Redesigning a minibinder against a DUF4325 protein

The target is a bacterial protein containing a DUF4325 domain. Its binding site combines loops rich in glycine and serine with a neighboring helix that displays both nonpolar and charged side chains.

Target sequence: MFNKTGNHMNISIAKEFSDVPSGRYYADGEWTGEKFRTEYLAPKLKKADRQHPVIVNINDTEGYGSSFLEEAFGGLVRKENFSQDELNKILKIEANDTYRIYKETILEYIAEAK

Starting minibinder, 74 residues: MKKIREYRYEKGDDPATFYLYLEEDDSGRPKRAVIIEEDKNGNREVVLLLRPESIEDAEEFFERYIRRYVRERQ

Predicted starting complex, target first:
Amino acid sequence: MFNKTGNHMNISIAKEFSDVPSGRYYADGEWTGEKFRTEYLAPKLKKADRQHPVIVNINDTEGYGSSFLEEAFGGLVRKENFSQDELNKILKIEANDTYRIYKETILEYIAEAK
Amino acid sequence: MKKIREYRYEKGDDPATFYLYLEEDDSGRPKRAVIIEEDKNGNREVVLLLRPESIEDAEEFFERYIRRYVRERQ
């Protein structure tokens, strides 16, 4: 159980995925929301709990688009079968003041996902 | 880059103007966008970087940015 208490529960999108994330599905490009959700985010969330949440740092990219954010985060509800209540406990979004609009958008996509 | 939207905030002591600039690729699809704030003295700063998938996406984020800016100053 090497990563239950360590920094493996944190993900920096800019440093560990892409500083230019874009697109929704795998077919749209290389650094898409489906890829981030499927290969990075969901696997960590399946190991998370309230004491060891996944912290996603969204700073330091060259921005985001709606499709990336909705697929990566709304897709947790729609396609990975997490509940919104569960995600409120195990997923945290780290954003500086400049990127707070993106954090707000992510949380709206999670809340609105069906 | 082309300016595609503008919003002027005139309430309070420090009016500001916000611009949405968009860069398209050779096919006319959005490549990147920026929101720029210009203060009353004409000083300009990039306040948000965007990777929009459409012009509408960029405009939606501009509206979200402006709504938040206005809300925080009321």

Every structure and binding outcome here comes from prediction, and nothing has been measured.

At the start, binder L48 and L49 lie on a strand beside target Y102, and the following loop sets R51 and E53 along target residues 62 to 67. A binder helix then runs from D57, at target S66, to E72, at target R100. Each trial mutates the best design so far, called the parent. Mutations always refer to the binder.

Trial 1, E53L, scores far below the parent. The loop glutamate hydrogen bonds to the backbone of target S66 and S67 and to the S67 side chain. Leucine has no polar group to do this, which may be why no reliable bound arrangement is predicted.

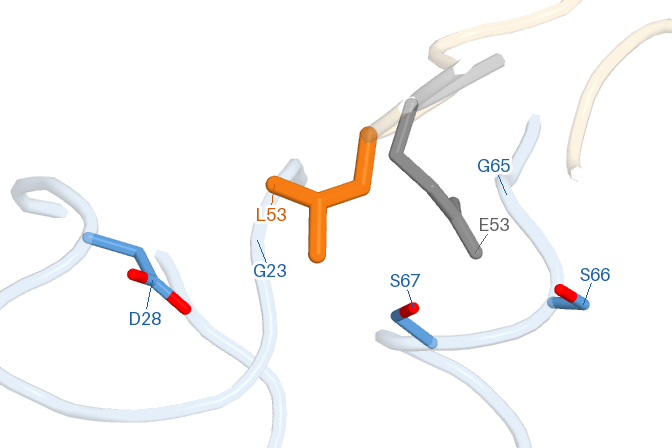
E53L near target G23, D28, S66 and S67, with the old side chain gray, the new one orange and target residues blue. Here and below, any dashes link polar atoms that lie close in one sampled model; the text goes by what most predictions agree on, which may be fewer bonds.

Trial 2 combines L49K+L50F and also scores far below the parent. Binder L49 rests against target E62 and hydrogen bonds through its backbone to target Y102. Lysine only grazes them, and position 50 stays marginal. Binder R32 gains a salt bridge to target E62, but R51 loses its backbone bond to target Y64, suggesting that changing the strand disturbs the adjoining loop.

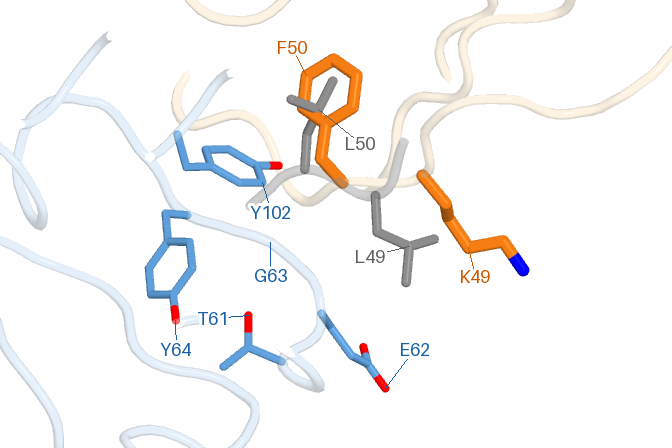
L49K+L50F beside target E62, G63, Y64 and Y102.

In trial 3, D57L scores far below the parent. This helix aspartate hydrogen bonds to both the side chain and backbone of target S66. With leucine, the binder cannot be placed with confidence, plausibly because a nonpolar group leaves those donors without a partner.

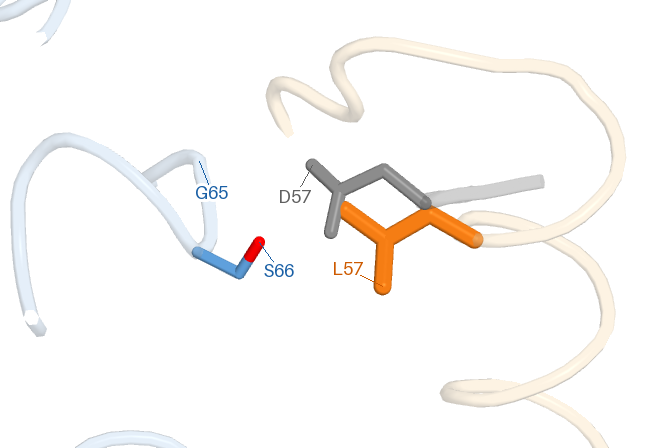
D57L next to target G65 and S66.

With R51F+F61E, trial 4 scores far below the parent. Binder R51 lies along the target loops and pairs its backbone with target Y64 and G65, while F61 covers target G65, S66, Y102 and T105. The variant has no dependable pose. Crowding the loop or burying a charge could each be responsible.

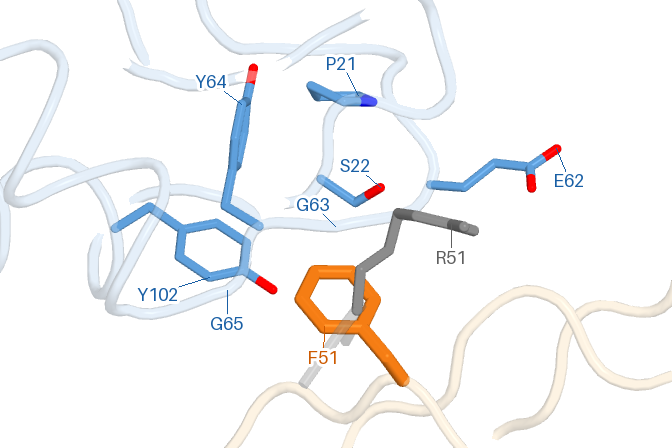
R51F among target S22, E62, Y64 and G65.

Trial 5 makes R64Y, which scores below the parent. The helix tyrosine still touches target I101, but trades arginine's salt bridge with target E108 for a hydrogen bond to E104. Binder R71 also loses its bridge to E104. This acidic face of the target helix appears to prefer a positive partner.

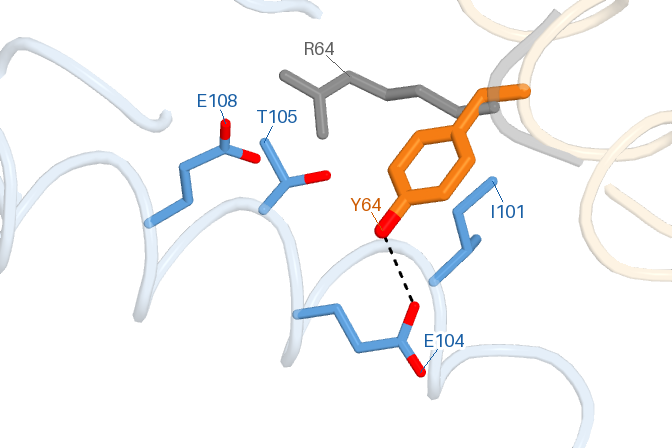
R64Y facing target I101, E104, T105 and E108.

R51H, in trial 6, scores below the parent. Histidine preserves the backbone pairing with target Y64 and G65 and meets S22, but gives up contact with target V20 and E62. Binder E53 also loses its bond to the target S67 side chain. Arginine's long reach seems to add something beyond the backbone pairing.

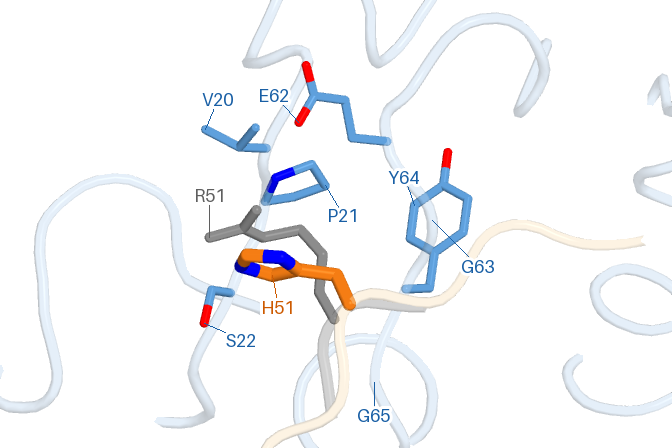
R51H with target V20, S22, E62, Y64 and G65.

Trial 7, R68M, scores far above the parent. The helix arginine leans on target I101 but holds its positive charge close to target R100. Methionine keeps the I101 contact and settles against R100 too. The likely benefit is a similarly long, flexible side chain without the repulsion. R68M is carried forward.

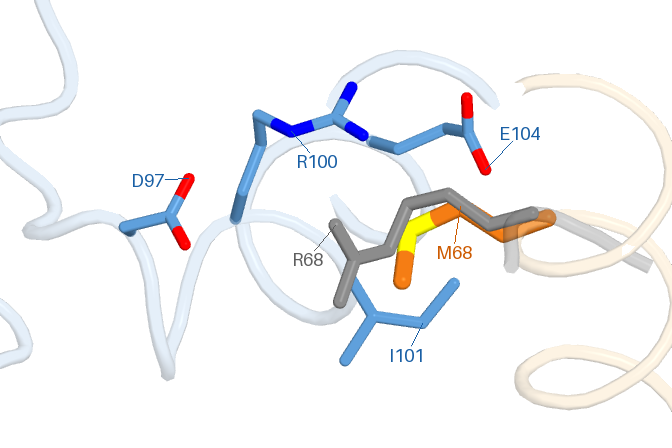
R68M beside target R100, I101 and E104.

Trial 8 pairs F61I+E72D and scores above the parent. The smaller isoleucine retains contact with target S66 and Y102 but leaves G65 and T105, while aspartate preserves the salt bridge to target R100. Elsewhere, binder R51 gains a bridge to target E62 and a bond to the V20 backbone, and some bonds to the target serines are lost. The binder may be seating itself differently, though neither mutation can be credited alone. Both join the parent.

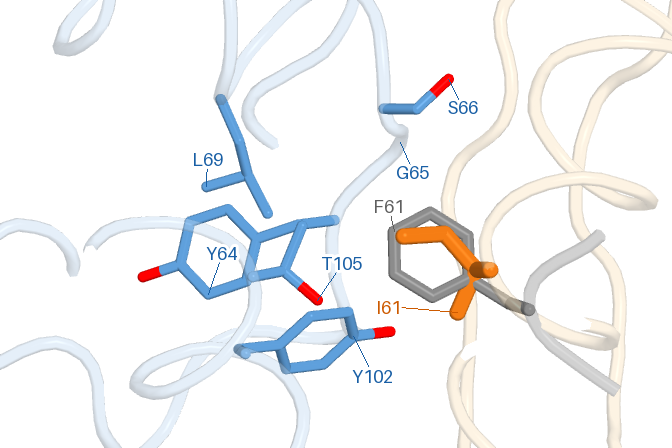
F61I near target G65, S66, Y102 and T105.

In trial 9, R29F scores about level with the parent and is not kept. Neither side chain makes lasting contact with the target from this loop. Binder R51 loses its bridge to target E62 and binder E60 its packing against target Y109, with no evident cost.

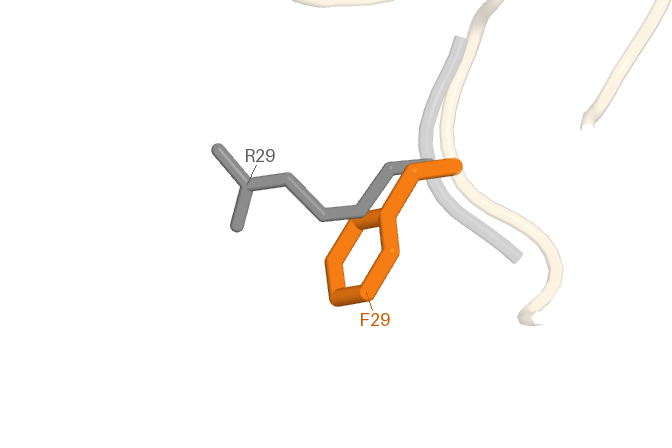
R29F, with no target residue close enough to draw.

D57T puts trial 10 far below the parent. By now, binder D57 hydrogen bonds to target S66 and S67, including the S67 backbone. Threonine yields no trustworthy pose, so polarity alone seems insufficient here. Its branched shape may fit poorly against the serines.

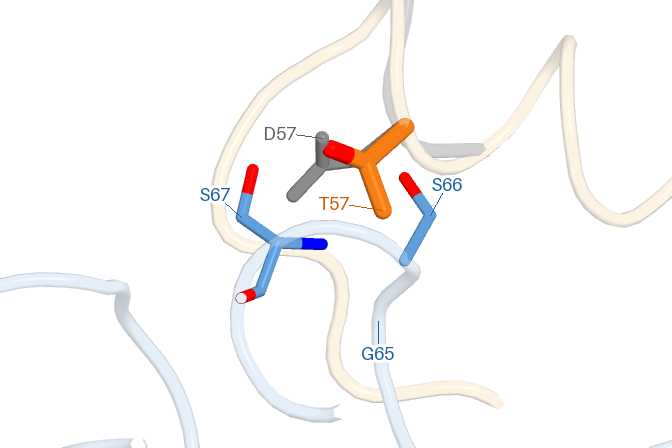
D57T laid onto the parent's pose, beside target G65, S66 and S67.

Trial 11, M68D, scores far below the parent. Methionine lies across target R100, I101 and E104. Aspartate forms a salt bridge with R100 but also approaches the negative E104, and binder R71 loses its bridge to that glutamate. Taken with the original arginine, this suggests that either charge at position 68 meets a repelling neighbor.

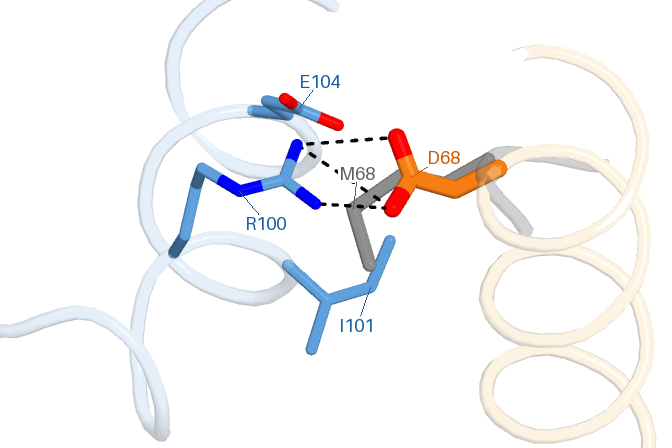
M68D facing target R100, I101 and E104.

Trial 12 introduces L50Y+P52D and scores far below the parent. Both original residues only skim the target. Tyrosine now presses against target G63 and Y102, and aspartate bonds to the target S66 backbone. Between them, however, binder R51 loses its hold on target V20 and P21, and L49 leaves target E62. The new contacts may displace more useful ones.

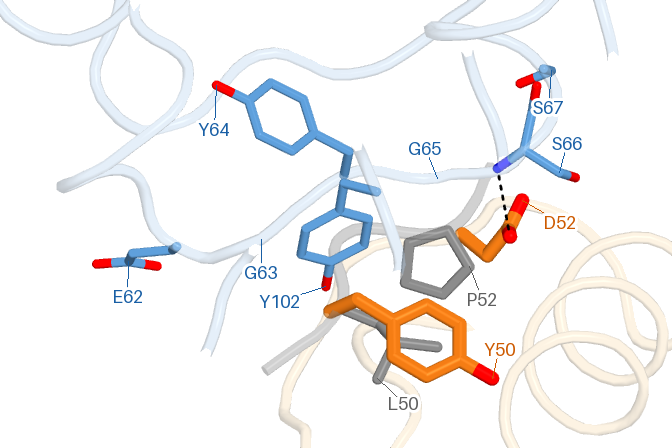
L50Y+P52D along target G63, G65, S66 and Y102.

For E53F+D57S, trial 13 scores roughly even with the parent, which is retained. Phenylalanine keeps contact with target G23 and D28, shedding both a bond to the R24 backbone and an unfavorable charge near D28. Serine hydrogen bonds to target S66, while binder R51 loses contacts at target V20 and P21. Gains and losses may cancel. The contrast with E53L could reflect the side chain, the accompanying mutation or the changed surroundings of position 53 in this parent.

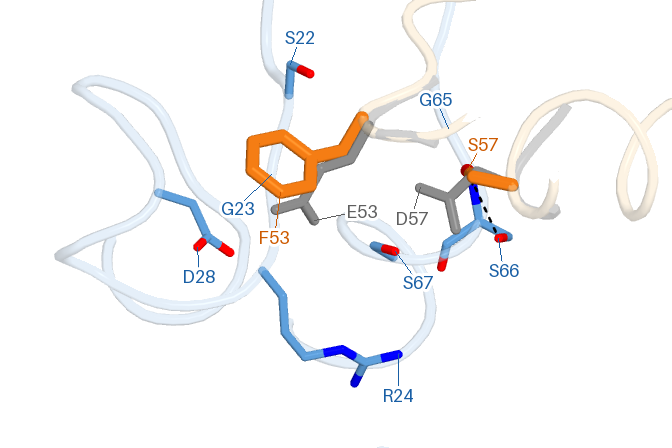
E53F+D57S near target G23, R24, D28 and S66.

Trial 14, R51Y, scores far below the parent. Arginine spans target V20 to S22 and E62 to G65, combining packing, hydrogen bonds and a salt bridge. Tyrosine merely brushes E62 and G65, and nearby binder residues lose contacts too. A rigid, neutral ring apparently cannot link the target loops as arginine does.

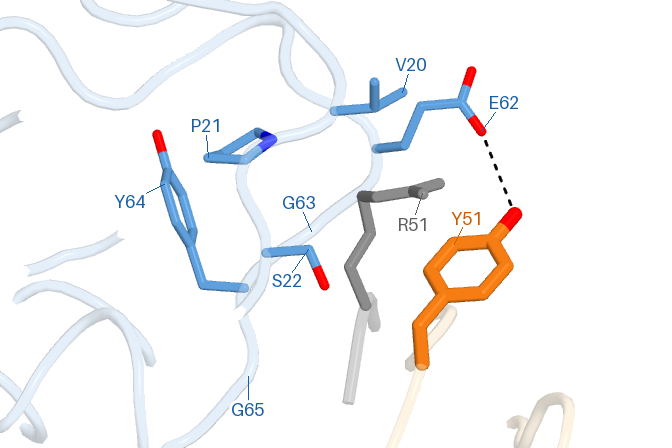
R51Y among target V20, P21, E62 and G65.

In trial 15, E60S scores below the parent. The helix glutamate touches and hydrogen bonds to target S66 and Y109, whereas serine scarcely reaches Y109. Salt bridges from binder R51 to target E62 and binder R64 to target E112 also disappear. Serine is probably too short to span this gap.

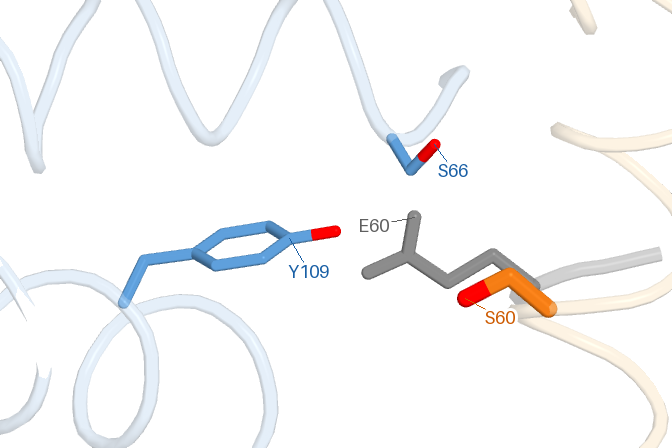
E60S with target S66 and Y109.

R51Y+R71N, in trial 16, scores far below the parent. Of the network around binder R51, tyrosine retains only packing against target E62. Asparagine at 71 removes a positive charge near target R100 but forfeits the bridge to target E104. Since R51Y alone causes a large drop, the effect of R71N remains unknown.

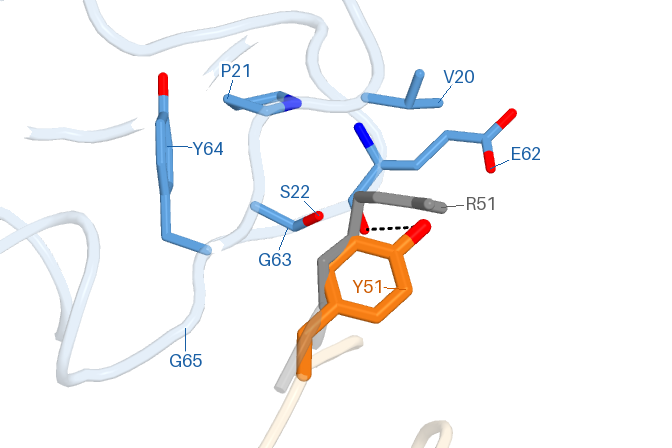
R51Y beside target V20, S22, E62 and Y64.

Trial 17 combines L49F+D72P and scores far below the parent. Phenylalanine keeps the backbone bond to target Y102 but loses contact with E62, and proline gives up the bridge to target R100. Binder Y69 gains contact with target I101, while R51 loses several interactions. Proline may also distort the end of the helix, but the mutations' effects cannot be separated.

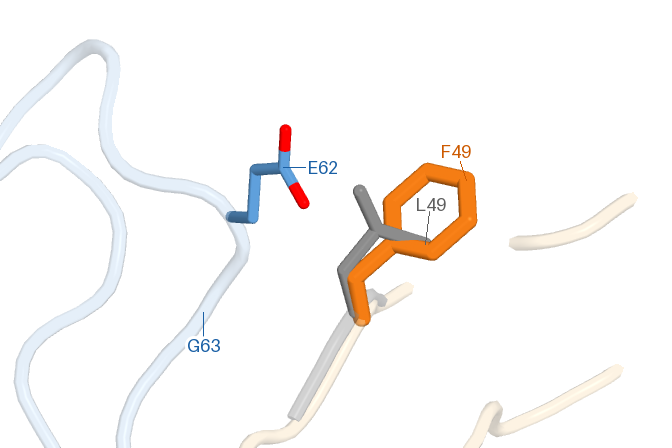
L49F next to target E62 and G63.

With D57T+R64W, trial 18 scores far below the parent. Binder D57 bonds to target S66 and S67, and R64 bridges to target E108 and E112. Replacing both leaves the binder's placement uncertain. D57T does that by itself, so the result says little about tryptophan.

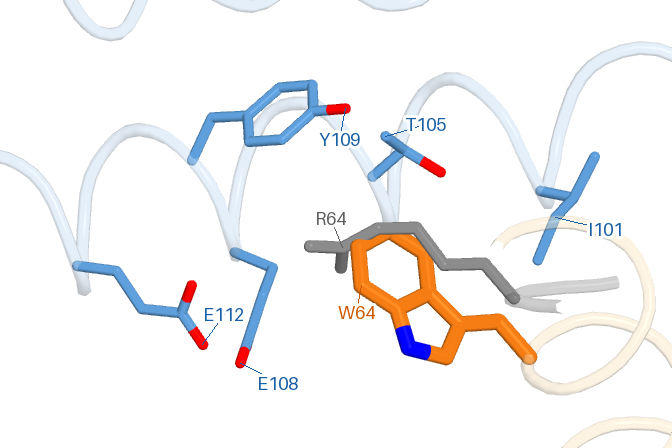
R64W facing target T105, E108, Y109 and E112.

The best design is the parent established in trial 8. It carries F61I+R68M+E72D, scores far above the starting minibinder and has a confidently predicted interface.

Final sequence: MKKIREYRYEKGDDPATFYLYLEEDDSGRPKRAVIIEEDKNGNREVVLLLRPESIEDAEEIFERYIRMYVRDRQ

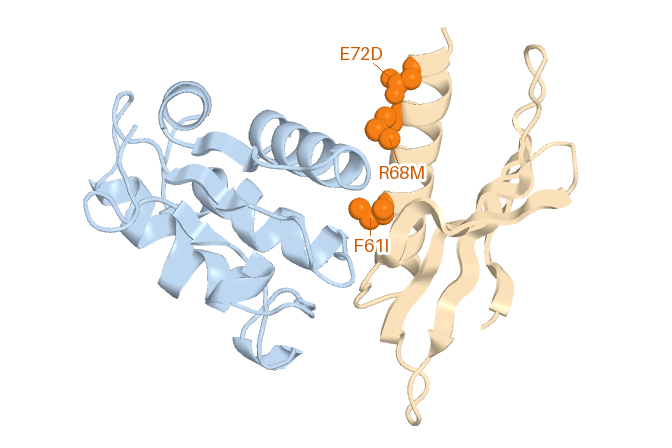
The final complex, with the target pale blue, the binder pale orange and the side chains of F61I+R68M+E72D as orange spheres.

Along the target loops and serines, the predictions favor polar side chains of suitable reach and shape. Binder position 51 does best with arginine, linking target V20 to the stretch from E62 to G65. Aspartate at 57 and glutamate at 60 supply hydrogen bonds to target S66, S67 and Y109. Serine at 57 is tolerated alongside E53F, but leucine and threonine there are strongly disfavored.

Along the target helix, the predictions favor nonpolar contacts bordered by complementary charges. Binder L48, I61 and Y65 cover target I101 and Y102, and the clearest gain comes from a neutral, flexible methionine at 68, between target R100 and E104. Arginine at 64 suits target E108 and E112, and an acidic residue at 72 pairs with target R100. The changes to avoid are a charge of either sign at binder position 68, a ring at 51, a short side chain at 60, and substitutions around R51 that add contacts while loosening its own.